Client: The target is an HTH gntR-type domain-containing protein from Actinocatenispora.

Target sequence: MSIDPDAPEYAWQQLAALIEDRIAGGKYTRRLPSESSFSQEFGLARNTVRRAMEDLRERGLVVTIPQRGTFVKRDN

Starting nanobody: QVQLVESGGGLVQAGGSLRLSCAASGFTIRNHWIYWYRQAPGKEREWVAAILTARDRTEYADSVKGRFTISRDNAKNTVYLQMNSLKPEDTAVYYCYVLYRGRYWGQGTQVTVSA

This is the structural model for those sequences.
Amino acid sequence: MSIDPDAPEYAWQQLAALIEDRIAGGKYTRRLPSESSFSQEFGLARNTVRRAMEDLRERGLVVTIPQRGTFVKRDN
Amino acid sequence: QVQLVESGGGLVQAGGSLRLSCAASGFTIRNHWIYWYRQAPGKEREWVAAILTARDRTEYADSVKGRFTISRDNAKNTVYLQMNSLKPEDTAVYYCYVLYRGRYWGQGTQVTVSA
């Protein structure tokens, strides 16, 4: 799955789904890349990445620990 | 594996109502964005409504706000689109769509609104 700027979904929705897919597929098992790393990898604005991370936190897929990073929640 | 099957389309007079269903299989809808799109003959597919199935968030295209309501029943693994005050310009094939480990579309259900 890739980010398509011409797709009907917002970019943050696409990024959130892509990260969810990477978690489910085992690419991320503990710590996620930083928001700046995602911004660089996908060429997305910081606010877009931040919104995607907010969605993942709201849905309980990740947890952010201050000064330590963002981690996959282990219940799946 | 992942499948979405729409139903509930039909012929209805302007001002009438229809309720569309999107039955999902191969995944649980419990915590995902689920979308309705539509495509009229000769036009591009356009977004209609979206729901984050955790019940906090629904979004609607301006053309359907106040007339359409998206909802879900997680126990039935199903999303609904209640369409009220239908207009001829709502005539289209309606598609359910999920962005979950890929992009998955249903086969669509025809809605025809006669004057």

Consultant: Every structure and binding outcome here comes from prediction, not measurement.

Client: What do His32 to Gln in the nanobody's CDR1, and Tyr97 to Leu and Tyr100 to Phe in CDR3, do?

Consultant: They are predicted to improve binding, so this mutant becomes the parent. The starting nanobody has no reliable placement on the target. Now Gln32 hydrogen-bonds to target Glu20, Phe100 rests against that glutamate, and Leu97 lies against target Glu9. No single substitution can take the credit.

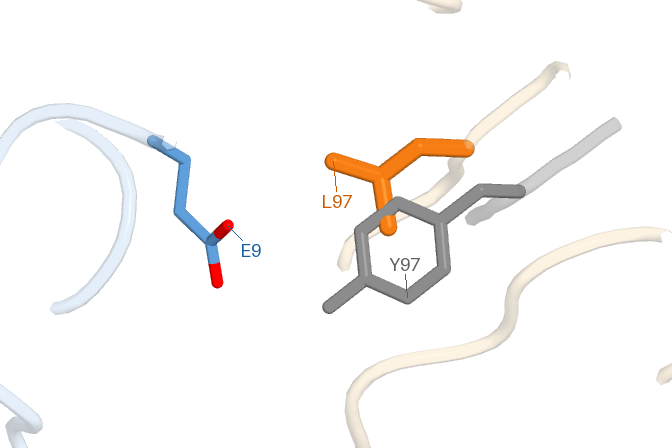
Tyr97 to Leu beside target Glu9, with the old side chain gray, the new one orange and target residues blue. Dashes in these pictures mark polar contacts in a single prediction; some don't hold up in repeat predictions, and the text doesn't count them.

Client: What about Gln32 to Tyr, Leu99 to Tyr and Arg101 to Gln?

Consultant: The predicted effect is strongly negative, and no convincing complex forms. In the parent, CDR3's Leu99 nestles among target Met1, Glu9, Gln13 and Gln14, where tyrosine may be too bulky. Gln32's hydrogen bond is also at stake, whereas Arg101 only grazes the target.

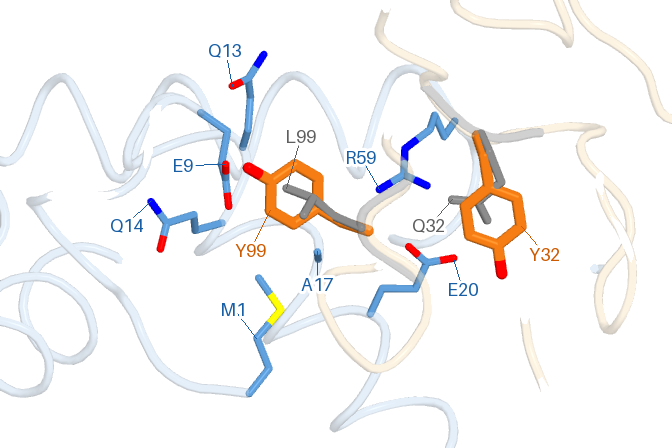
Leu99 to Tyr and Gln32 to Tyr, overlaid on the parent's pose near target Gln13, Gln14 and Glu20.

Client: And Asn31 to His with Phe100 to Leu?

Consultant: This is a far poorer predicted binder, with no dependable pose. The parent's Asn31 lies against target Arg59 and hydrogen-bonds with it, while Phe100 covers target Glu20. Histidine may fit badly, or leucine may be a poor replacement for the flat ring.

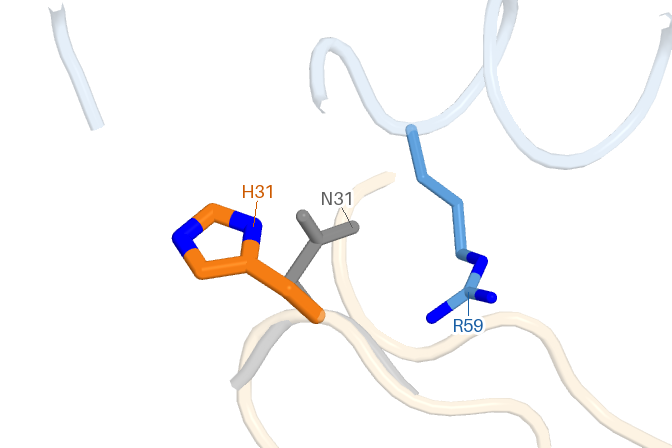
Asn31 to His, overlaid on the parent's pose beside target Arg59.

Client: How do Tyr35 to Pro and Arg103 to Gly fare?

Consultant: They are predicted to weaken binding greatly, leaving the placement uncertain. In the parent, CDR1's Tyr35 hydrogen-bonds to target Gln13, and CDR3's Arg103 makes a salt bridge with target Glu9 and a hydrogen bond to target Gln14. Glycine has no side chain to offer, and proline may distort the backbone.

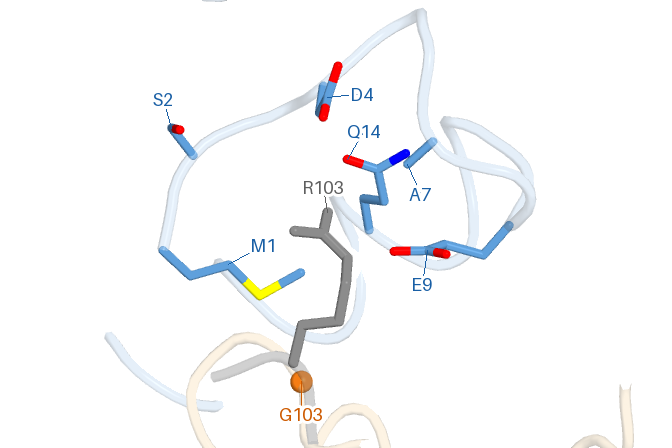
Arg103 to Gly, overlaid on the parent's pose near target Glu9 and Gln14.

Client: What of Leu52 to Ser and Arg57 to Asn in CDR2, with Leu99 to Ile?

Consultant: Predicted binding is much weaker, without a credible pose. The parent's Leu52 leans on target Glu58 and Arg59, and Arg57 pairs with that glutamate, though near the like-charged target Arg51. Lost nonpolar surface, a lost salt bridge or the reshaping of binder position 99 could each be responsible.

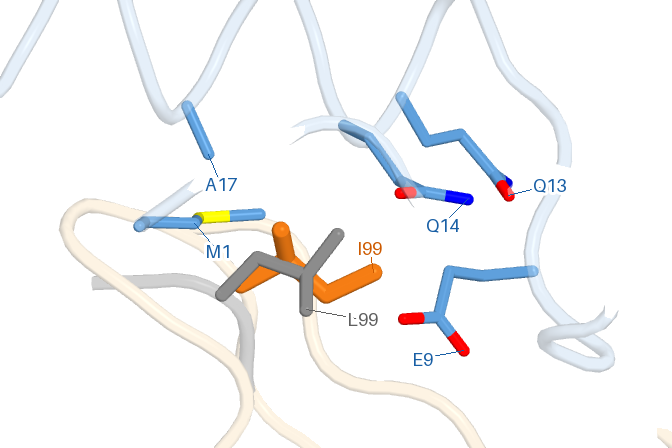
Leu99 to Ile, overlaid on the parent's pose among target Met1, Glu9, Gln13 and Gln14.

Client: What about Tyr35 to Ser, Ala54 to Leu and Arg55 to Asn?

Consultant: They are predicted to strengthen binding greatly, and all three carry forward. In CDR2, Leu54 reaches target Arg59, where alanine makes no lasting contact, and Asn55 hydrogen-bonds to target Glu58 in place of a salt bridge. Ser35 gives up the hydrogen bond to target Gln13. Elsewhere, binder Trp33 settles against target Trp12, while binder Arg57 loses its packing against Glu58. Better nonpolar contact may outweigh the losses.

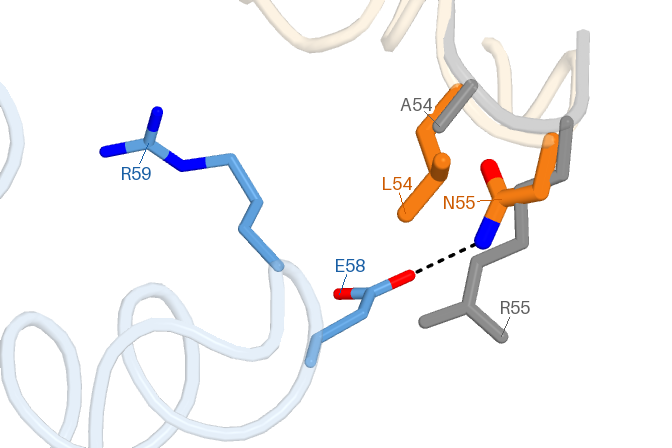
Arg55 to Asn and Ala54 to Leu beside target Glu58 and Arg59.

Client: And Leu52 to Lys with Leu54 to Ser?

Consultant: The pair is predicted to impair binding severely, and no reliable pose remains. Both parent leucines touch target Arg59, probably along its hydrocarbon stretch. Lysine would bring a like charge there, and serine would offer little surface.

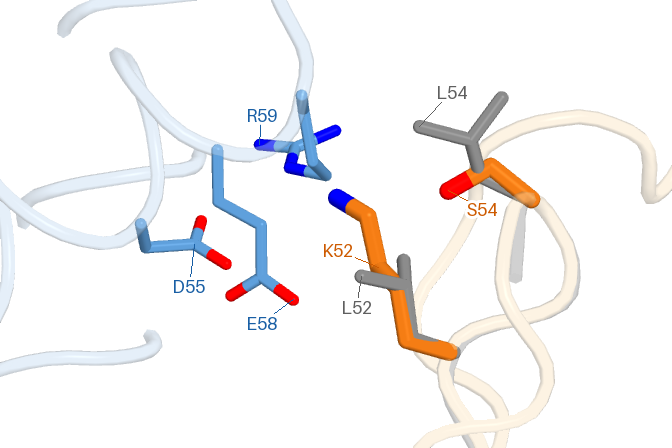
Leu52 to Lys and Leu54 to Ser, overlaid on the parent's pose near target Asp55, Glu58 and Arg59.

Client: How about Leu99 to Pro and Arg103 to Lys?

Consultant: That mutant is a far poorer predicted binder and cannot be placed with confidence. Proline may bend CDR3 and forfeit leucine's broad contact around target Gln13. Lysine keeps the charge, but may not span target Glu9 and Gln14 as arginine does.

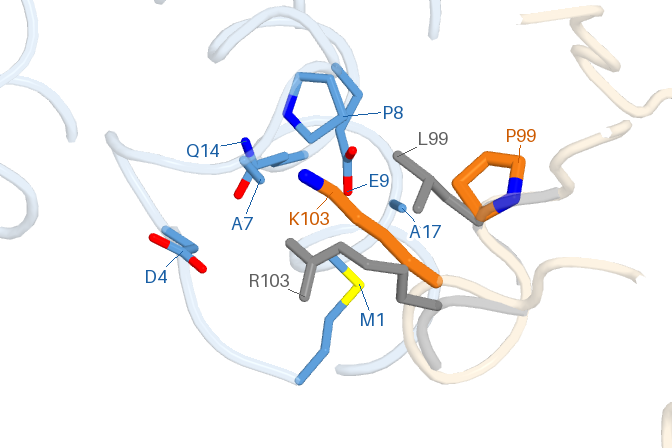
Leu99 to Pro and Arg103 to Lys, overlaid on the parent's pose near target Met1, Glu9 and Gln14.

Client: What does Leu99 to Ile do alone?

Consultant: It is predicted to weaken binding sharply. Isoleucine keeps leucine's contacts with target Met1, Glu9, Gln13 and Ala17 but loses Gln14. The two side chains are equal in size and both nonpolar, so the site seems sensitive to where they branch.

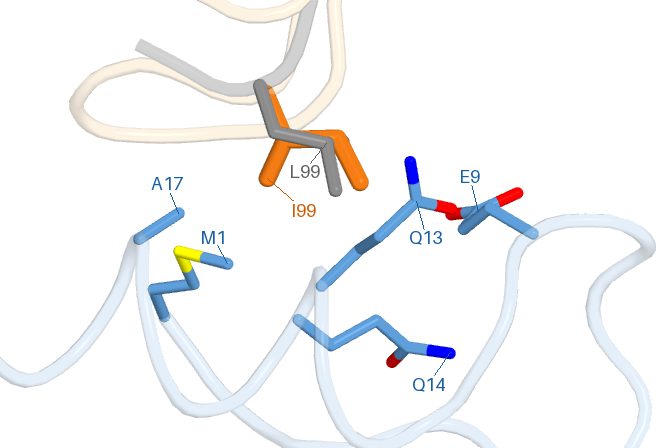
Leu99 to Ile among target Met1, Glu9, Gln13, Gln14 and Ala17.

Client: And Asp56 to Gly, in CDR2?

Consultant: The predicted effect is positive, and Gly56 joins the parent. Neither residue touches the target consistently, so contacts do not explain this. Glycine might let the loop turn more easily.

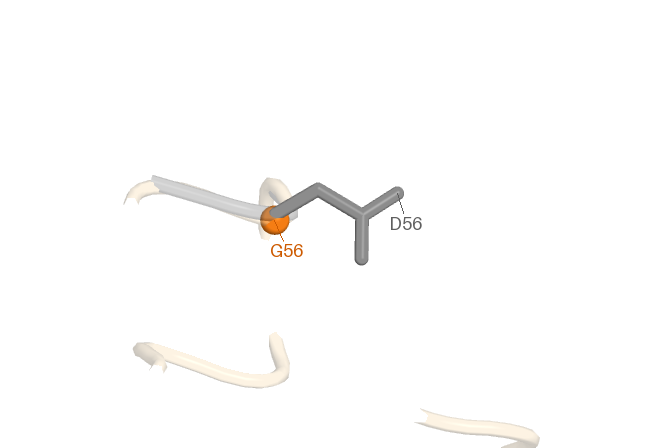
Asp56 to Gly, with no target residue near enough to draw.

Client: What happens with Ser35 to Asn and Arg103 to His?

Consultant: This is a better predicted binder and becomes the parent. Asn35 hydrogen-bonds to target Gln13, which serine only brushes. His103 gives up arginine's salt bridge to target Glu9 and hydrogen bond to target Gln14, but hydrogen-bonds to Glu9 and lies against both, plus target Met1.

Elsewhere, binder Tyr37 gains a hydrogen bond to the backbone of target Pro8, binder Trp47 meets target Tyr10, and binder Glu59 forms a salt bridge with target Arg51. Together the substitutions may seat the nanobody more closely.

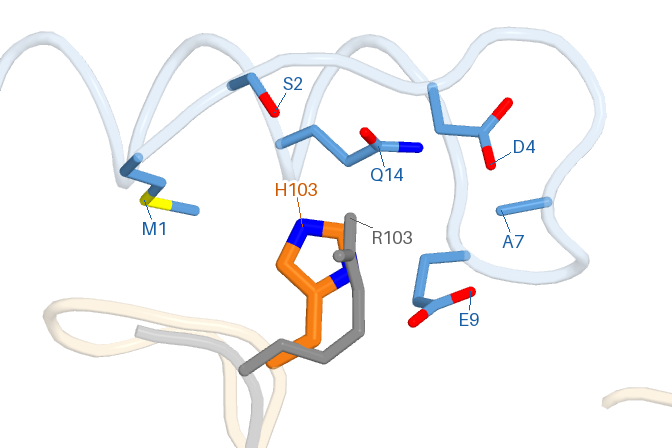
Arg103 to His near target Met1, Glu9 and Gln14.

Client: What about Asn35 to Tyr, Leu54 to Ala and Phe100 to Tyr?

Consultant: These reversions are predicted to impair binding greatly, with no trustworthy pose. Alanine lacks leucine's reach toward target Arg59, and Tyr100 adds a hydroxyl near target Glu20. Tyr35 bonds to target Gln13 in an earlier parent, so it can fit, though perhaps less well here.

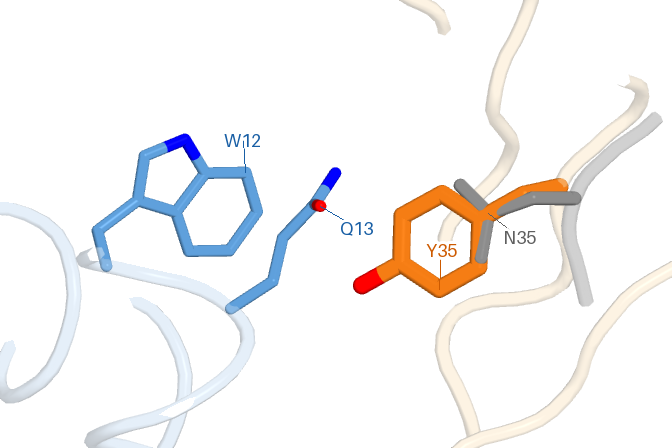
Asn35 to Tyr beside target Trp12 and Gln13.

Client: And Leu52 to Ala, Leu99 to Ala and Gly102 to Asn?

Consultant: The predicted effect is strongly negative, and the complex is no longer well defined. The alanines probably leave gaps at two separate target patches, around Glu58 and around Gln13. The parent's Gly102 only skims target Met1, so its part is unclear.

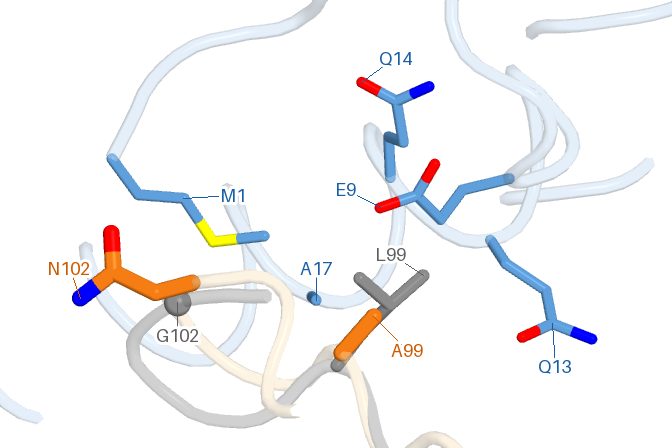
Leu99 to Ala and Gly102 to Asn, overlaid on the parent's pose near target Met1, Glu9 and Gln13.

Client: How do Gln32 to Arg and His103 to Arg fare?

Consultant: They are predicted to weaken binding. The arginines form salt bridges with target Glu20 and Glu9, respectively, where the parent has hydrogen bonds. However, Arg32 sits near the positive target Arg59, binder Leu54 loses contact with that residue, and binder Leu99 loses target Met1. Repulsion and looser packing may cost more than the salt bridges return.

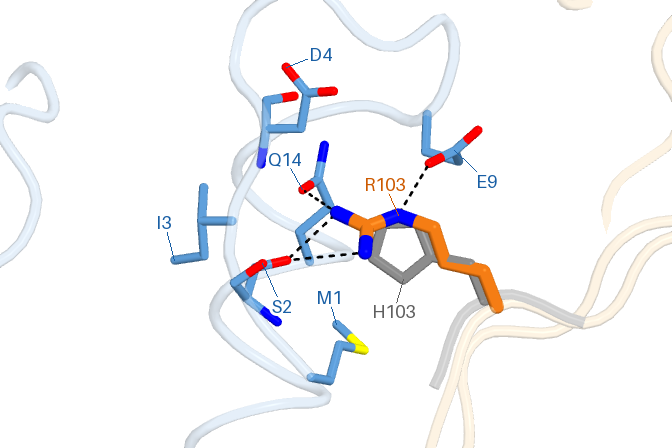
His103 to Arg near target Met1, Ser2, Glu9 and Gln14.

Client: What of Gln32 to Arg, Asn35 to Tyr and Leu97 to Tyr?

Consultant: This mutant is a much poorer predicted binder, lacking a settled pose. Arg32 may again repel target Arg59, while the tyrosines may crowd the places where Asn35 meets target Gln13 and Leu97 meets target Glu9.

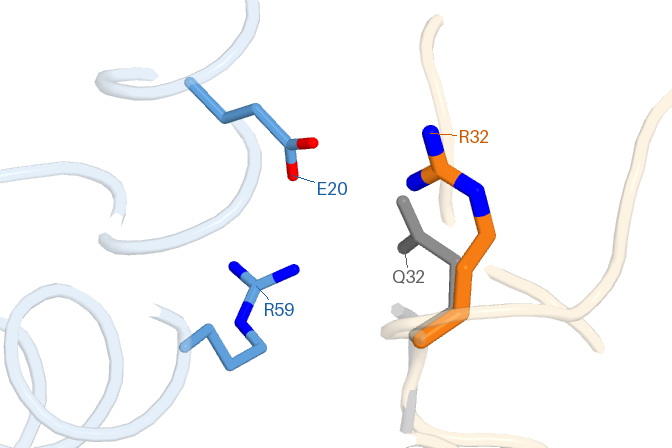
Gln32 to Arg near target Glu20 and Arg59.

Client: And Asn31 to Gln?

Consultant: It is predicted to impair binding severely. The residue's backbone still hydrogen-bonds to target Arg59, but the bond to that arginine's backbone and the close packing both disappear. With the same amide on a side chain one carbon longer, length is the likely cause.

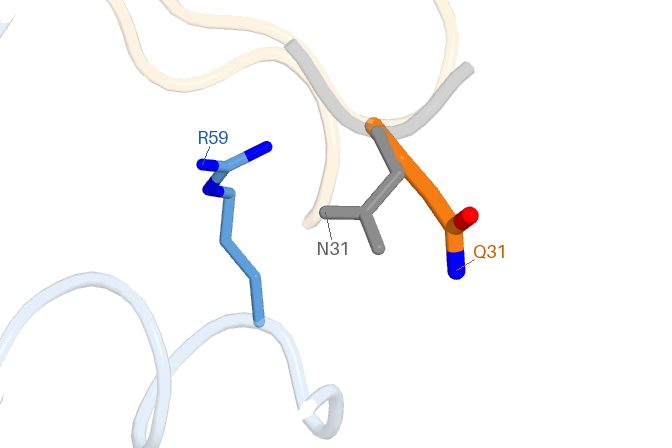
Asn31 to Gln beside target Arg59.

Client: Which design is best overall?

Consultant: The parent that acquires Asn35 and His103, a far better predicted binder than the start, with a confidently modelled interface. It also carries Gln32, Leu54, Asn55, Gly56, Leu97 and Phe100.

Its sequence: QVQLVESGGGLVQAGGSLRLSCAASGFTIRNQWINWYRQAPGKEREWVAAILTLNGRTEYADSVKGRFTISRDNAKNTVYLQMNSLKPEDTAVYYCLVLFRGHYWGQGTQVTVSA

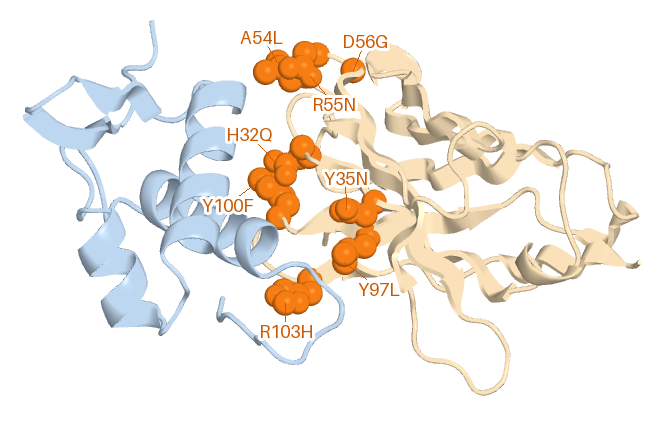
The final complex, with the target pale blue, the binder pale orange and side chains that differ from the start as orange spheres.

Client: What does this target want from a binder?

Consultant: The predictions favor closely fitting, mostly neutral side chains. Single substitutions give the clearest evidence: Asn31 against target Arg59, Leu99 among target Met1, Glu9, Gln13 and Gln14, and glycine over aspartate at binder position 56.

Combined substitutions suggest leucines at binder positions 52 and 54 for the target's Glu58 and Arg59 patch, Leu97 and His103 at target Glu9, and Phe100 at target Glu20. Amides at binder positions 32, 35 and 55 supply hydrogen bonds to target Glu20, Gln13 and Glu58. The binder's aromatic Trp33, Tyr37, Trp47 and Trp105 extend the interface, and its Arg57 and Glu59 add salt bridges.

The predictions argue against lengthening Asn31, reshaping Leu99, shrinking the CDR2 leucines, or adding positive charge near target Arg59, even where a salt bridge is on offer.